# Reading the interface between a nanobody and a nuclease domain

The surface this nanobody covers spans short helical stretches and neighboring strands, with exposed hydrophobic side chains bordered by polar and acidic ones. It belongs to a Phage-Barnase-EndoU-ColicinE5/D-RelE like nuclease 2 domain-containing protein from Candidatus Roizmanbacteria. All structures and binding effects here are predicted by computation, not measured.

Target sequence: MSHQTFKSRSDVPIRLTSERLAHILENHQEMMSYVFELEVIIRDPDYIIEGKQQERISLREYKNYYLVVIYKEDQNTKDGFIITAFKTTNIQYYSRKNILWKKI

Starting nanobody: EVQLVESGGGVVQPGGSLRLSCVASRIDVSTSLMAWYRQTPGNQRDWLATILWDGSTFYADSVKGRFTVSRDNAKNTVYLQMNSLRPEDTALYYCRDGRDGYWGQGTLVTVSS

Co-folded model of the target and the binder:
Amino acid sequence: MSHQTFKSRSDVPIRLTSERLAHILENHQEMMSYVFELEVIIRDPDYIIEGKQQERISLREYKNYYLVVIYKEDQNTKDGFIITAFKTTNIQYYSRKNILWKKI
Amino acid sequence: EVQLVESGGGVVQPGGSLRLSCVASRIDVSTSLMAWYRQTPGNQRDWLATILWDGSTFYADSVKGRFTVSRDNAKNTVYLQMNSLRPEDTALYYCRDGRDGYWGQGTLVTVSS
């Protein structure tokens, strides 16, 4: 199955298949305008917060919204994958989460 | 260094058609996510259409049914077929690659009588 990979901040390749991207776009149609931002959200987020079940949530902050990518990675196997992505205006909800990493 | 060159713009009457081309070098369009955007003066670039590396296509509601994105892997070229053009389609049209986010210089489409 064809896919692209994006390196995380931990230098782990994070896989995105065309099937997964199609599911993301079907469920989060607003992301059609931001498909090119997925790579930068993974590589150069504004911060990363802890998600459920060892998920990582990378965010880039814009004037009045976040672009969010939820993914998993494994440093030992050097493998990871994108679970979902979306745009949100609920900035306060995410600002209260446990921050794993923040850009200075 | 990646280069994207858009062409095929021009002046057409409402209801007309145009086919835009985006010739890429130093990237392989068959393994890249490629997209078309347009921009009017004073506004941000609006997304229009995307073609994935598996050939799947997605369209903005404003152009769905009128525009078709496609590619020719042998020519390393992505196309935008624009039908039933309206004055509101007047804009500078850009293609973009997904891997590194490069833009072309744009090709101007004017729809007027």

Numbering runs sequentially along each chain and follows no antibody scheme. At the start, the binder's Leu33, Ala35, Tyr37 and Arg96 gather around the target's Phe36, while framework Trp47 rests on the target's Met32 and Ser33. CDR2 reaches from the target's N-terminus to the helix carrying Ser18, Leu21, Ala22 and Leu25. Every replacement is made in the binder, on the best design so far.

## Trial 1: D54T and R99M

Asp54 in CDR2 hydrogen-bonds to the target's Ser18, and Arg99 in CDR3 grazes the target's Glu39. What happens when both become neutral?

Predicted affinity decreases, and the starting design stays. The variant cannot be placed reliably on the target. Threonine may be a poorer partner for the serine hydroxyl, but either replacement could be responsible.

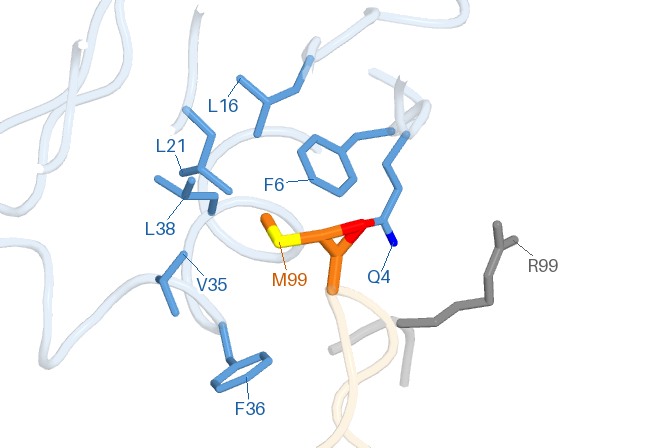
R99M near the target's Phe6, Val35 and Phe36, with the old side chain gray, the new one orange and target residues blue. Only one of the repeated predictions is pictured each time, with dashes for its possible hydrogen bonds; some don't hold up in repeat predictions, and the text doesn't count them.

## Trial 2: D97F

Asp97 in CDR3 makes only glancing contact with the target's Phe36. What does an aromatic ring do here?

The modelled interface improves, and Phe97 is carried forward. It too only brushes Phe36, while the binder's Trp53 gains contact with the target's Leu21. Direct contacts explain little. Removing a negative charge near the target's Glu37 and Glu39 may help, or the loop may sit differently.

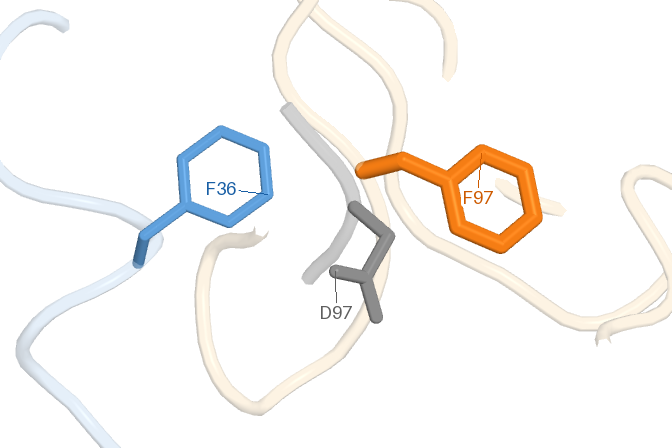
D97F beside the target's Phe36.

## Trial 3: L52G and D100N

Leu52 in CDR2 lies against the target's Leu21. Asp100 in CDR3 forms a salt bridge with the target's Arg43 but also sits near its like-charged Glu39. How do glycine and asparagine compare?

Predicted affinity falls sharply, so neither is kept. No dependable binding mode emerges. Glycine removes a hydrophobic side chain and asparagine cannot form the salt bridge, so both are plausible causes.

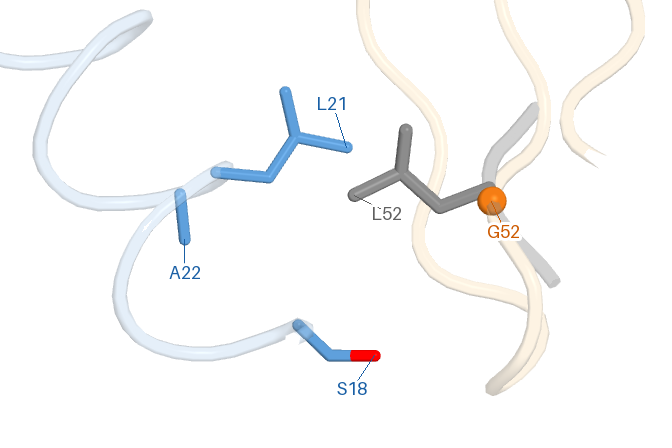
L52G with the target's Ser18, Leu21 and Ala22.

## Trial 4: F58Y and R99S

Phe58 in CDR2 covers the target's Ala22, Leu25 and Met32, and Arg99 now leans on the target's Glu39. What follows from putting a hydroxyl at each position?

Predicted affinity rises, and both replacements are retained. Ser99 hydrogen-bonds to Glu39 and to the backbone of the target's Phe36. Tyr58 keeps only Leu25, and the binder's Trp53 loses the target's Leu21. The short serine's hydrogen bonds may outweigh the lost packing, though the two replacements are not tested apart.

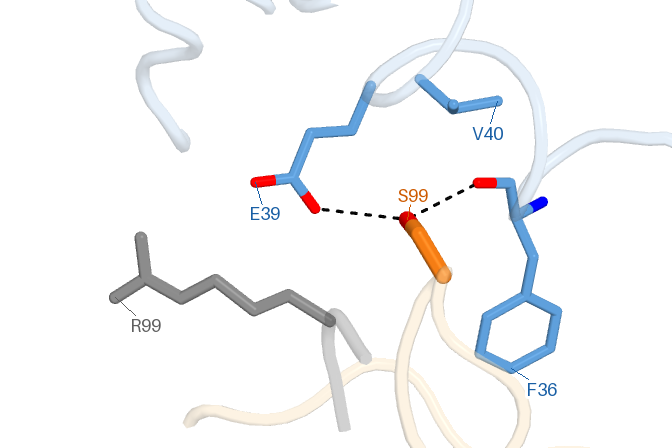
R99S with the target's Phe36, Glu39 and Val40, the old binder overlaid on the new pose.

## Trial 5: F97D and G98F

Phe97 and Gly98 in CDR3 both skim the target's Phe36. What if the ring moves one place along and aspartate returns?

The modelled interface deteriorates badly, with no trustworthy pose, and the pair is dropped. F97D undoes the replacement favored in trial 2. The loop may also need glycine's small size or flexible backbone.

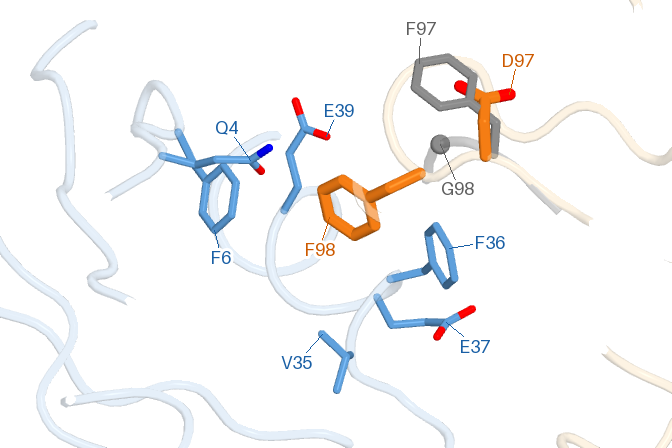
G98F and F97D overlaid on the earlier pose, near the target's Phe36, Glu37 and Glu39.

## Trial 6: L33F and W53Q

Leu33 in CDR1 contacts the target's Val35 and Phe36. Trp53 in CDR2 lies across the target's Ser2, His3 and Gln4 and hydrogen-bonds to its Ser18. How does the design respond to a ring added at one site and removed at the other?

The pair is expected to hurt greatly and is set aside. The binder's position becomes uncertain. Glutamine lacks the indole's broad face, and phenylalanine may fit poorly where leucine sat.

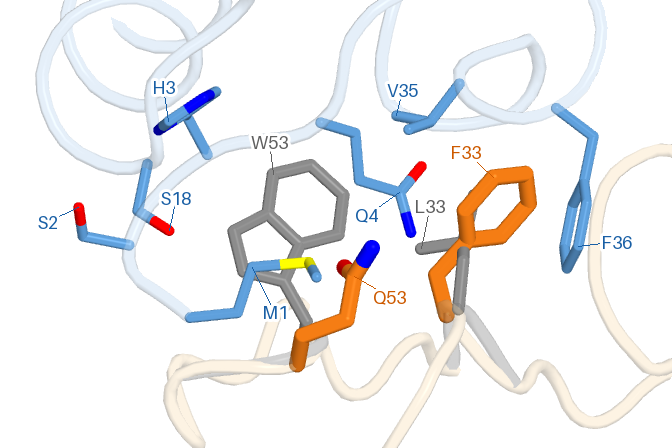
W53Q and L33F overlaid on the earlier pose, with the target's Ser2, His3, Gln4, Ser18, Val35 and Phe36.

## Trial 7: D54A and Y58N

Asp54 holds its hydrogen bond to the target's Ser18, and Tyr58 touches the target's Leu25. What is the effect of shortening both?

Predicted affinity drops steeply, and the best design so far is unchanged. No convincing complex is modelled. Alanine's side chain cannot hydrogen-bond, and asparagine offers leucine little nonpolar surface, so CDR2 may lose its hold at both points.

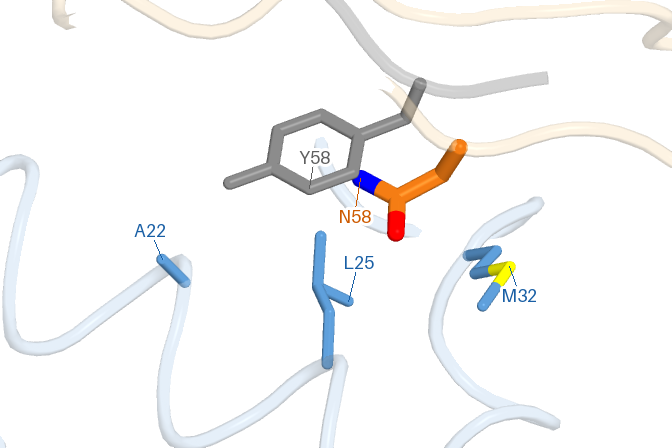
Y58N facing the target's Ala22, Leu25 and Met32.

## Trial 8: R96S and S99T

Arg96 in CDR3 rests on the target's Phe36 and pairs with its Glu37. Ser99 hydrogen-bonds to the target's Glu39 and Phe36 backbone. How do serine and threonine fare?

There is a large decrease in predicted affinity, and neither is adopted. The pose is unresolved. Serine has neither arginine's reach nor its charge, a likely cost, although threonine's extra methyl could also disturb the local fit.

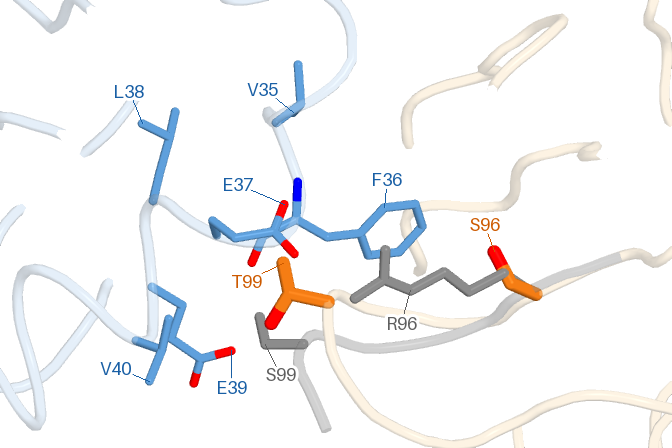
S99T and R96S overlaid on the earlier pose, by the target's Phe36, Glu37 and Glu39.

## Trial 9: L33M and S99W

Leu33 sits on the target's Val35 and Phe36, while Ser99 bonds to its Glu39 and Phe36 backbone. What comes of a flexible methionine and a much larger tryptophan?

Predicted affinity increases, and both go forward. Met33 keeps leucine's partners. Trp99 spreads over the target's Gln4, Phe6, Leu16, Val35, Phe36 and Glu39, and hydrogen-bonds to Gln4. The indole probably fills a largely hydrophobic hollow that serine leaves open, though methionine may contribute.

The gain comes despite the loss of serine's hydrogen bonds and of a bond from the binder's Thr31 backbone to Gln4. The binder's Asp100 also loses its salt bridge to the target's Arg43 and comes close to Glu39.

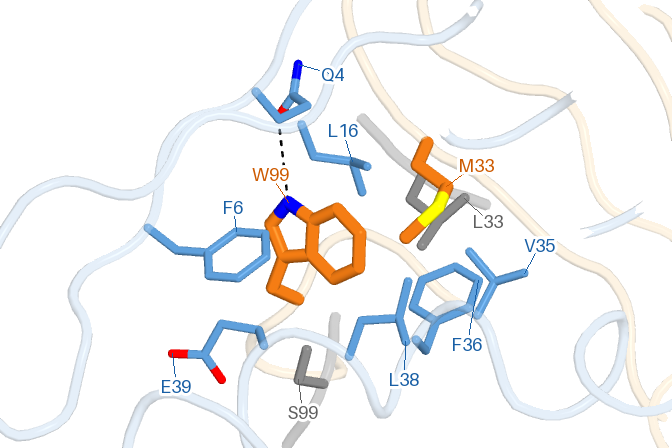
S99W and L33M among the target's Gln4, Phe6, Leu16, Val35, Phe36 and Glu39.

## Trial 10: T31K and F97D

Thr31 in CDR1 just reaches the target's Gln4, and Phe97 lightly touches its Phe36. What do charges do at these marginal contacts?

They are expected to hurt severely and are discarded. The model finds no reliable arrangement. Aspartate at 97 again accompanies a loss, consistent with trial 2, but lysine's share is unknown.

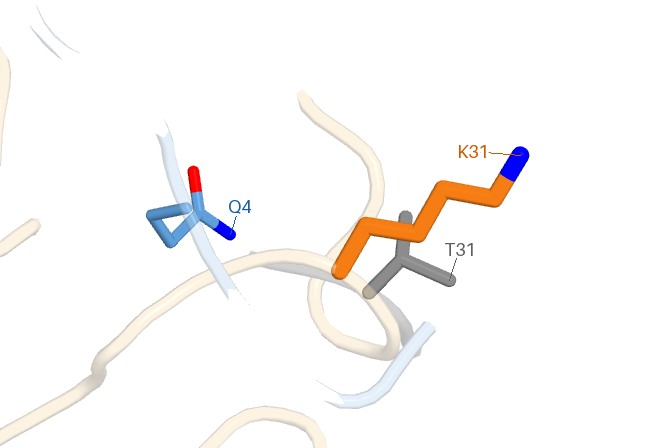
T31K next to the target's Gln4.

## Trial 11: L52V and R96E

Leu52 meets the target's Leu21, and Arg96 contacts its Phe36 and forms a salt bridge with its Glu37. What results from a shorter branch and a reversed charge?

The modelled interface deteriorates, so Leu52 and Arg96 remain. Val52 still reaches Leu21 and Glu96 still lies on Phe36, but the salt bridge is gone. The binder's Trp53 trades packing on the target's Ser18 for a hydrogen bond and picks up Leu21, while Asp100 moves clear of the target's Glu39. Placing a carboxylate on an acidic patch is the likelier cost, though valine's effect is not isolated.

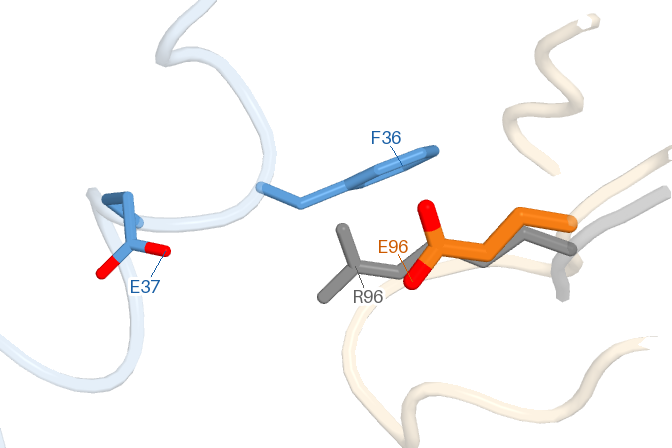
R96E with the target's Phe36 and Glu37.

## Trial 12: M33H and W53P

Met33 touches the target's Val35 and Phe36. Trp53 covers the target's Ser2, His3, Gln4 and Ser18 and hydrogen-bonds to the Ser2 backbone. How do histidine and proline compare?

Predicted affinity falls a long way, and both are rejected. The binder has no well-defined placement. Histidine brings polarity to a greasy patch, while proline removes the indole and may distort CDR2.

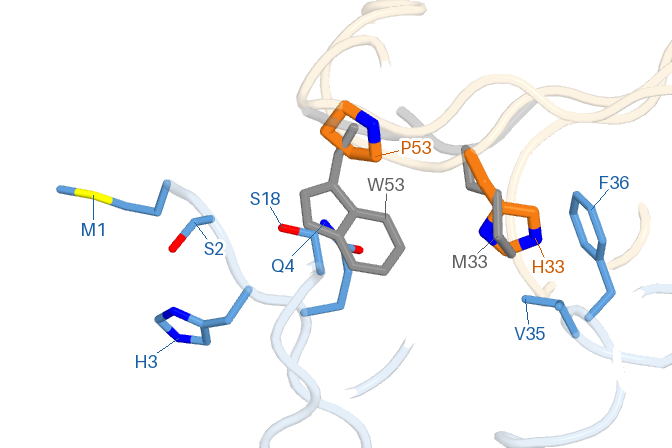
W53P and M33H overlaid on the earlier pose, near the target's Ser2, His3, Gln4, Ser18, Val35 and Phe36.

## Trial 13: M33I and Y58F

Met33 contacts the target's Val35 and Phe36, and Tyr58 now touches its Leu25 and Met32. What happens with a branched chain at 33 and no hydroxyl at 58?

The pair is expected to help and joins the best design so far. Ile33 keeps the same partners, and Phe58 adds the target's Ala22. The binder's Thr31 backbone and Ser32 both gain hydrogen bonds to the target's Gln4. Isoleucine may steady CDR1, and phenylalanine may better suit its nonpolar patch, which would suggest that trial 4 owed its gain to serine.

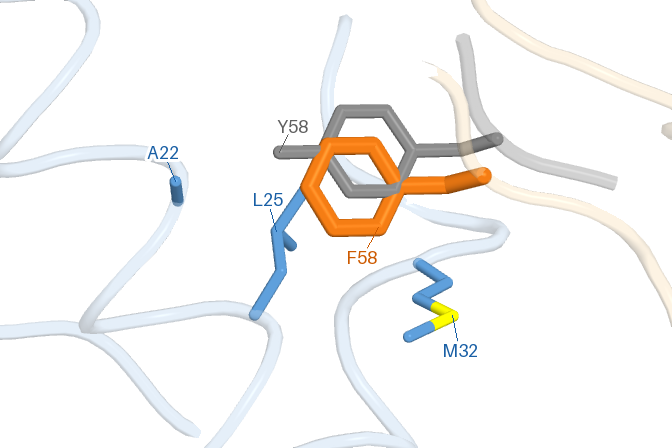
Y58F against the target's Ala22, Leu25 and Met32.

## Trial 14: F58Y and W99Y

Phe58 lies on the target's Ala22, Leu25 and Met32. Trp99 contacts its Phe6, Val35, Phe36 and Glu39 and bonds to its Gln4. What does tyrosine do in both places?

Predicted affinity decreases markedly, and both are left behind. Tyr58 loses Ala22, and Tyr99 reaches neither Gln4 nor Val35. The CDR1 hydrogen bonds to Gln4 also vanish, although the binder's Trp53 gains one to the target's Ser2. Tyrosine probably fills the hollow less fully than tryptophan, and the hydroxyl at 58 may add to the cost.

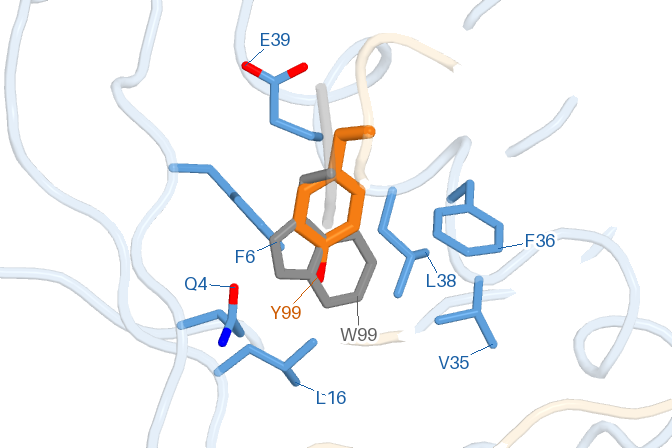
W99Y with the target's Gln4, Phe6, Val35, Phe36 and Glu39.

## Trial 15: T31F and I33W

Thr31 bonds to the target's Gln4 through its backbone, and Ile33 sits against the target's Val35 and Phe36. How does CDR1 respond to large aromatics?

The modelled interface deteriorates greatly, so Thr31 and Ile33 stay. Yet Phe31 keeps the backbone bond, Trp33 keeps both partners, and the binder's Trp99 adds the target's Leu16. The contacts do not explain the loss, and crowding is only a possibility.

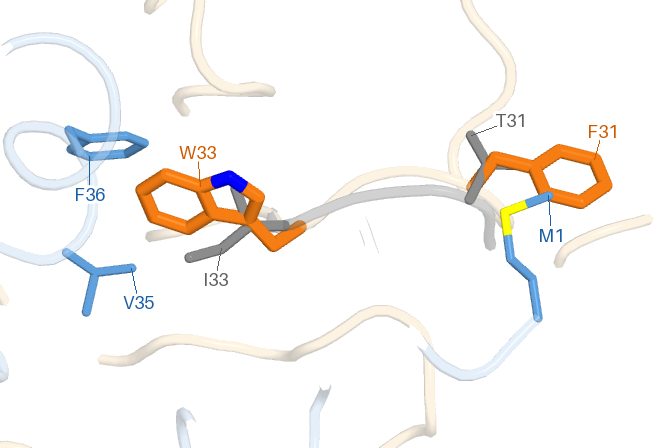
I33W and T31F near the target's Met1, Val35 and Phe36.

## Trial 16: F97I and W99Y

Phe97 grazes the target's Phe36, while Trp99 occupies the hollow and bonds to the target's Gln4. What follows when both shrink?

Predicted affinity falls, and neither replacement is kept. Ile97 likewise only grazes Phe36. Tyr99 again misses Gln4 and the target's Val35, and CDR1 again loses its bonds to Gln4. The binder's Phe58 exchanges the target's Ala22 for Val35, and Arg96 regains its salt bridge with the target's Glu37. The pattern shared with trial 14 suggests that tryptophan helps organize the contacts around Gln4.

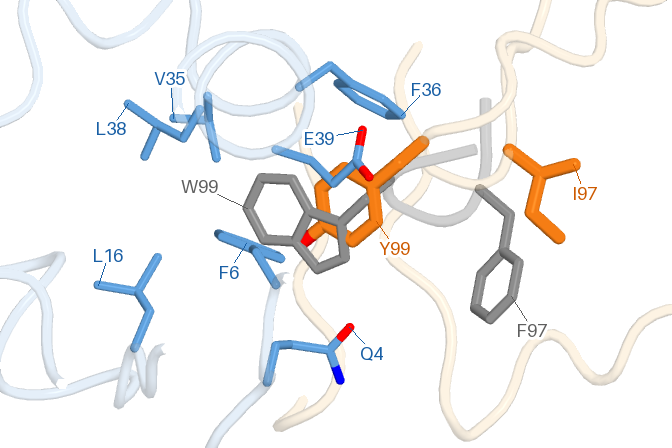
F97I and W99Y near the target's Gln4, Phe6, Val35, Phe36 and Glu39.

## Trial 17: L52I and G98Y

Leu52 touches the target's Leu21, and Gly98 lies at the edge of its Phe36. What is the effect of a leucine isomer and an added ring?

The combination is expected to hurt considerably and is not retained. No credible pose is found. As in trial 5, an aromatic at 98 accompanies a large loss, suggesting a need for glycine, but both trials include another replacement.

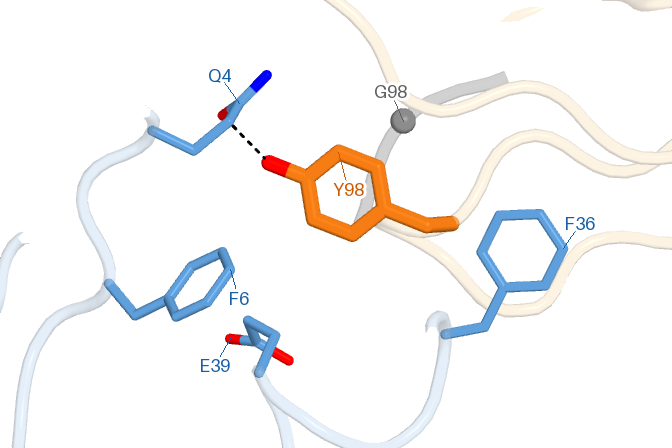
G98Y near the target's Gln4, Phe6, Phe36 and Glu39.

## Trial 18: L52F and W99D

Leu52 contacts the target's Leu21, and Trp99 spans its Gln4, Phe6, Val35, Phe36 and Glu39. How do phenylalanine and aspartate fare?

Predicted affinity plunges, and the best design so far stands. The complex cannot be modelled with confidence. Aspartate would leave the hollow unfilled and put a negative charge near Glu39, and phenylalanine may be too bulky at 52.

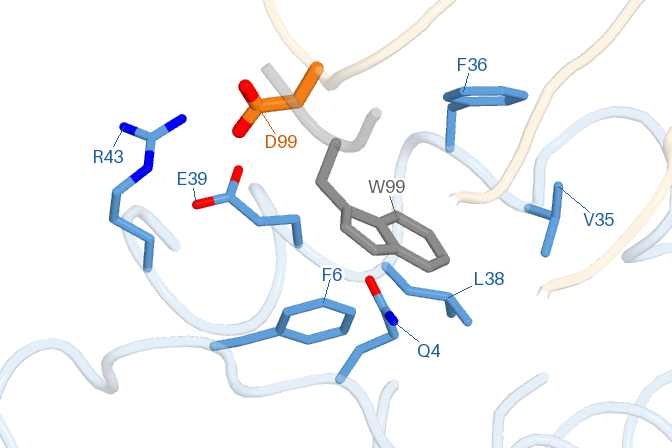
W99D overlaid on the earlier pose, with the target's Gln4, Phe6, Val35, Phe36 and Glu39.

## What this target wants from a binder

The best design overall comes from trial 13 and differs from the start by L33I, D97F and R99W. Its predicted affinity is far higher, and its interface is modelled with confidence.

Final nanobody: EVQLVESGGGVVQPGGSLRLSCVASRIDVSTSIMAWYRQTPGNQRDWLATILWDGSTFYADSVKGRFTVSRDNAKNTVYLQMNSLRPEDTALYYCRFGWDGYWGQGTLVTVSS

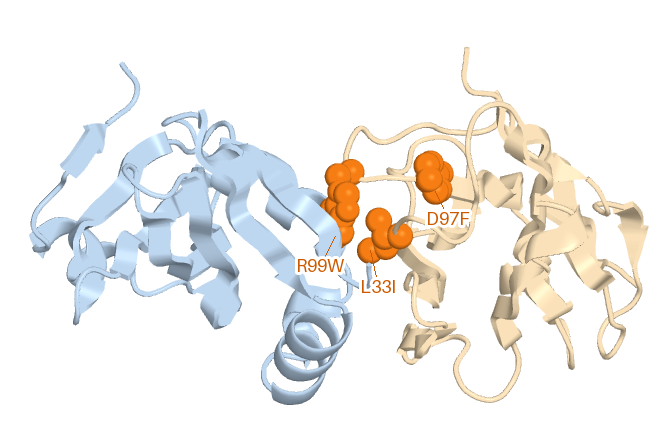
The final complex, with the target pale blue, the binder pale orange and side chains that differ from the start as orange spheres.

The predictions favor a binder that surrounds the target's Val35 and Phe36. A medium aliphatic side chain suits binder position 33, and arginine suits 96, near the acidic patch. Tryptophan at 99 both fills the hollow beside the target's Phe6 and bonds to its Gln4, which the binder's Thr31 backbone and Ser32 also engage. Phenylalanine is preferred to aspartate at 97 despite little direct contact.

In CDR2, the predictions favor Leu52 on the target's Leu21, Trp53 across its N-terminal residues, Asp54 bonded to its Ser18, and Phe58 over its Ala22, Leu25 and Met32. Framework Trp47 supports this patch but is never varied.

The predictions disfavor acidic side chains at binder positions 96, 97 and 99, rings at 33 or 98, tyrosine in place of Trp99, and the loss of CDR2's large hydrophobic side chains. Only D97F is tested alone, so the other preferences are inferred from paired replacements.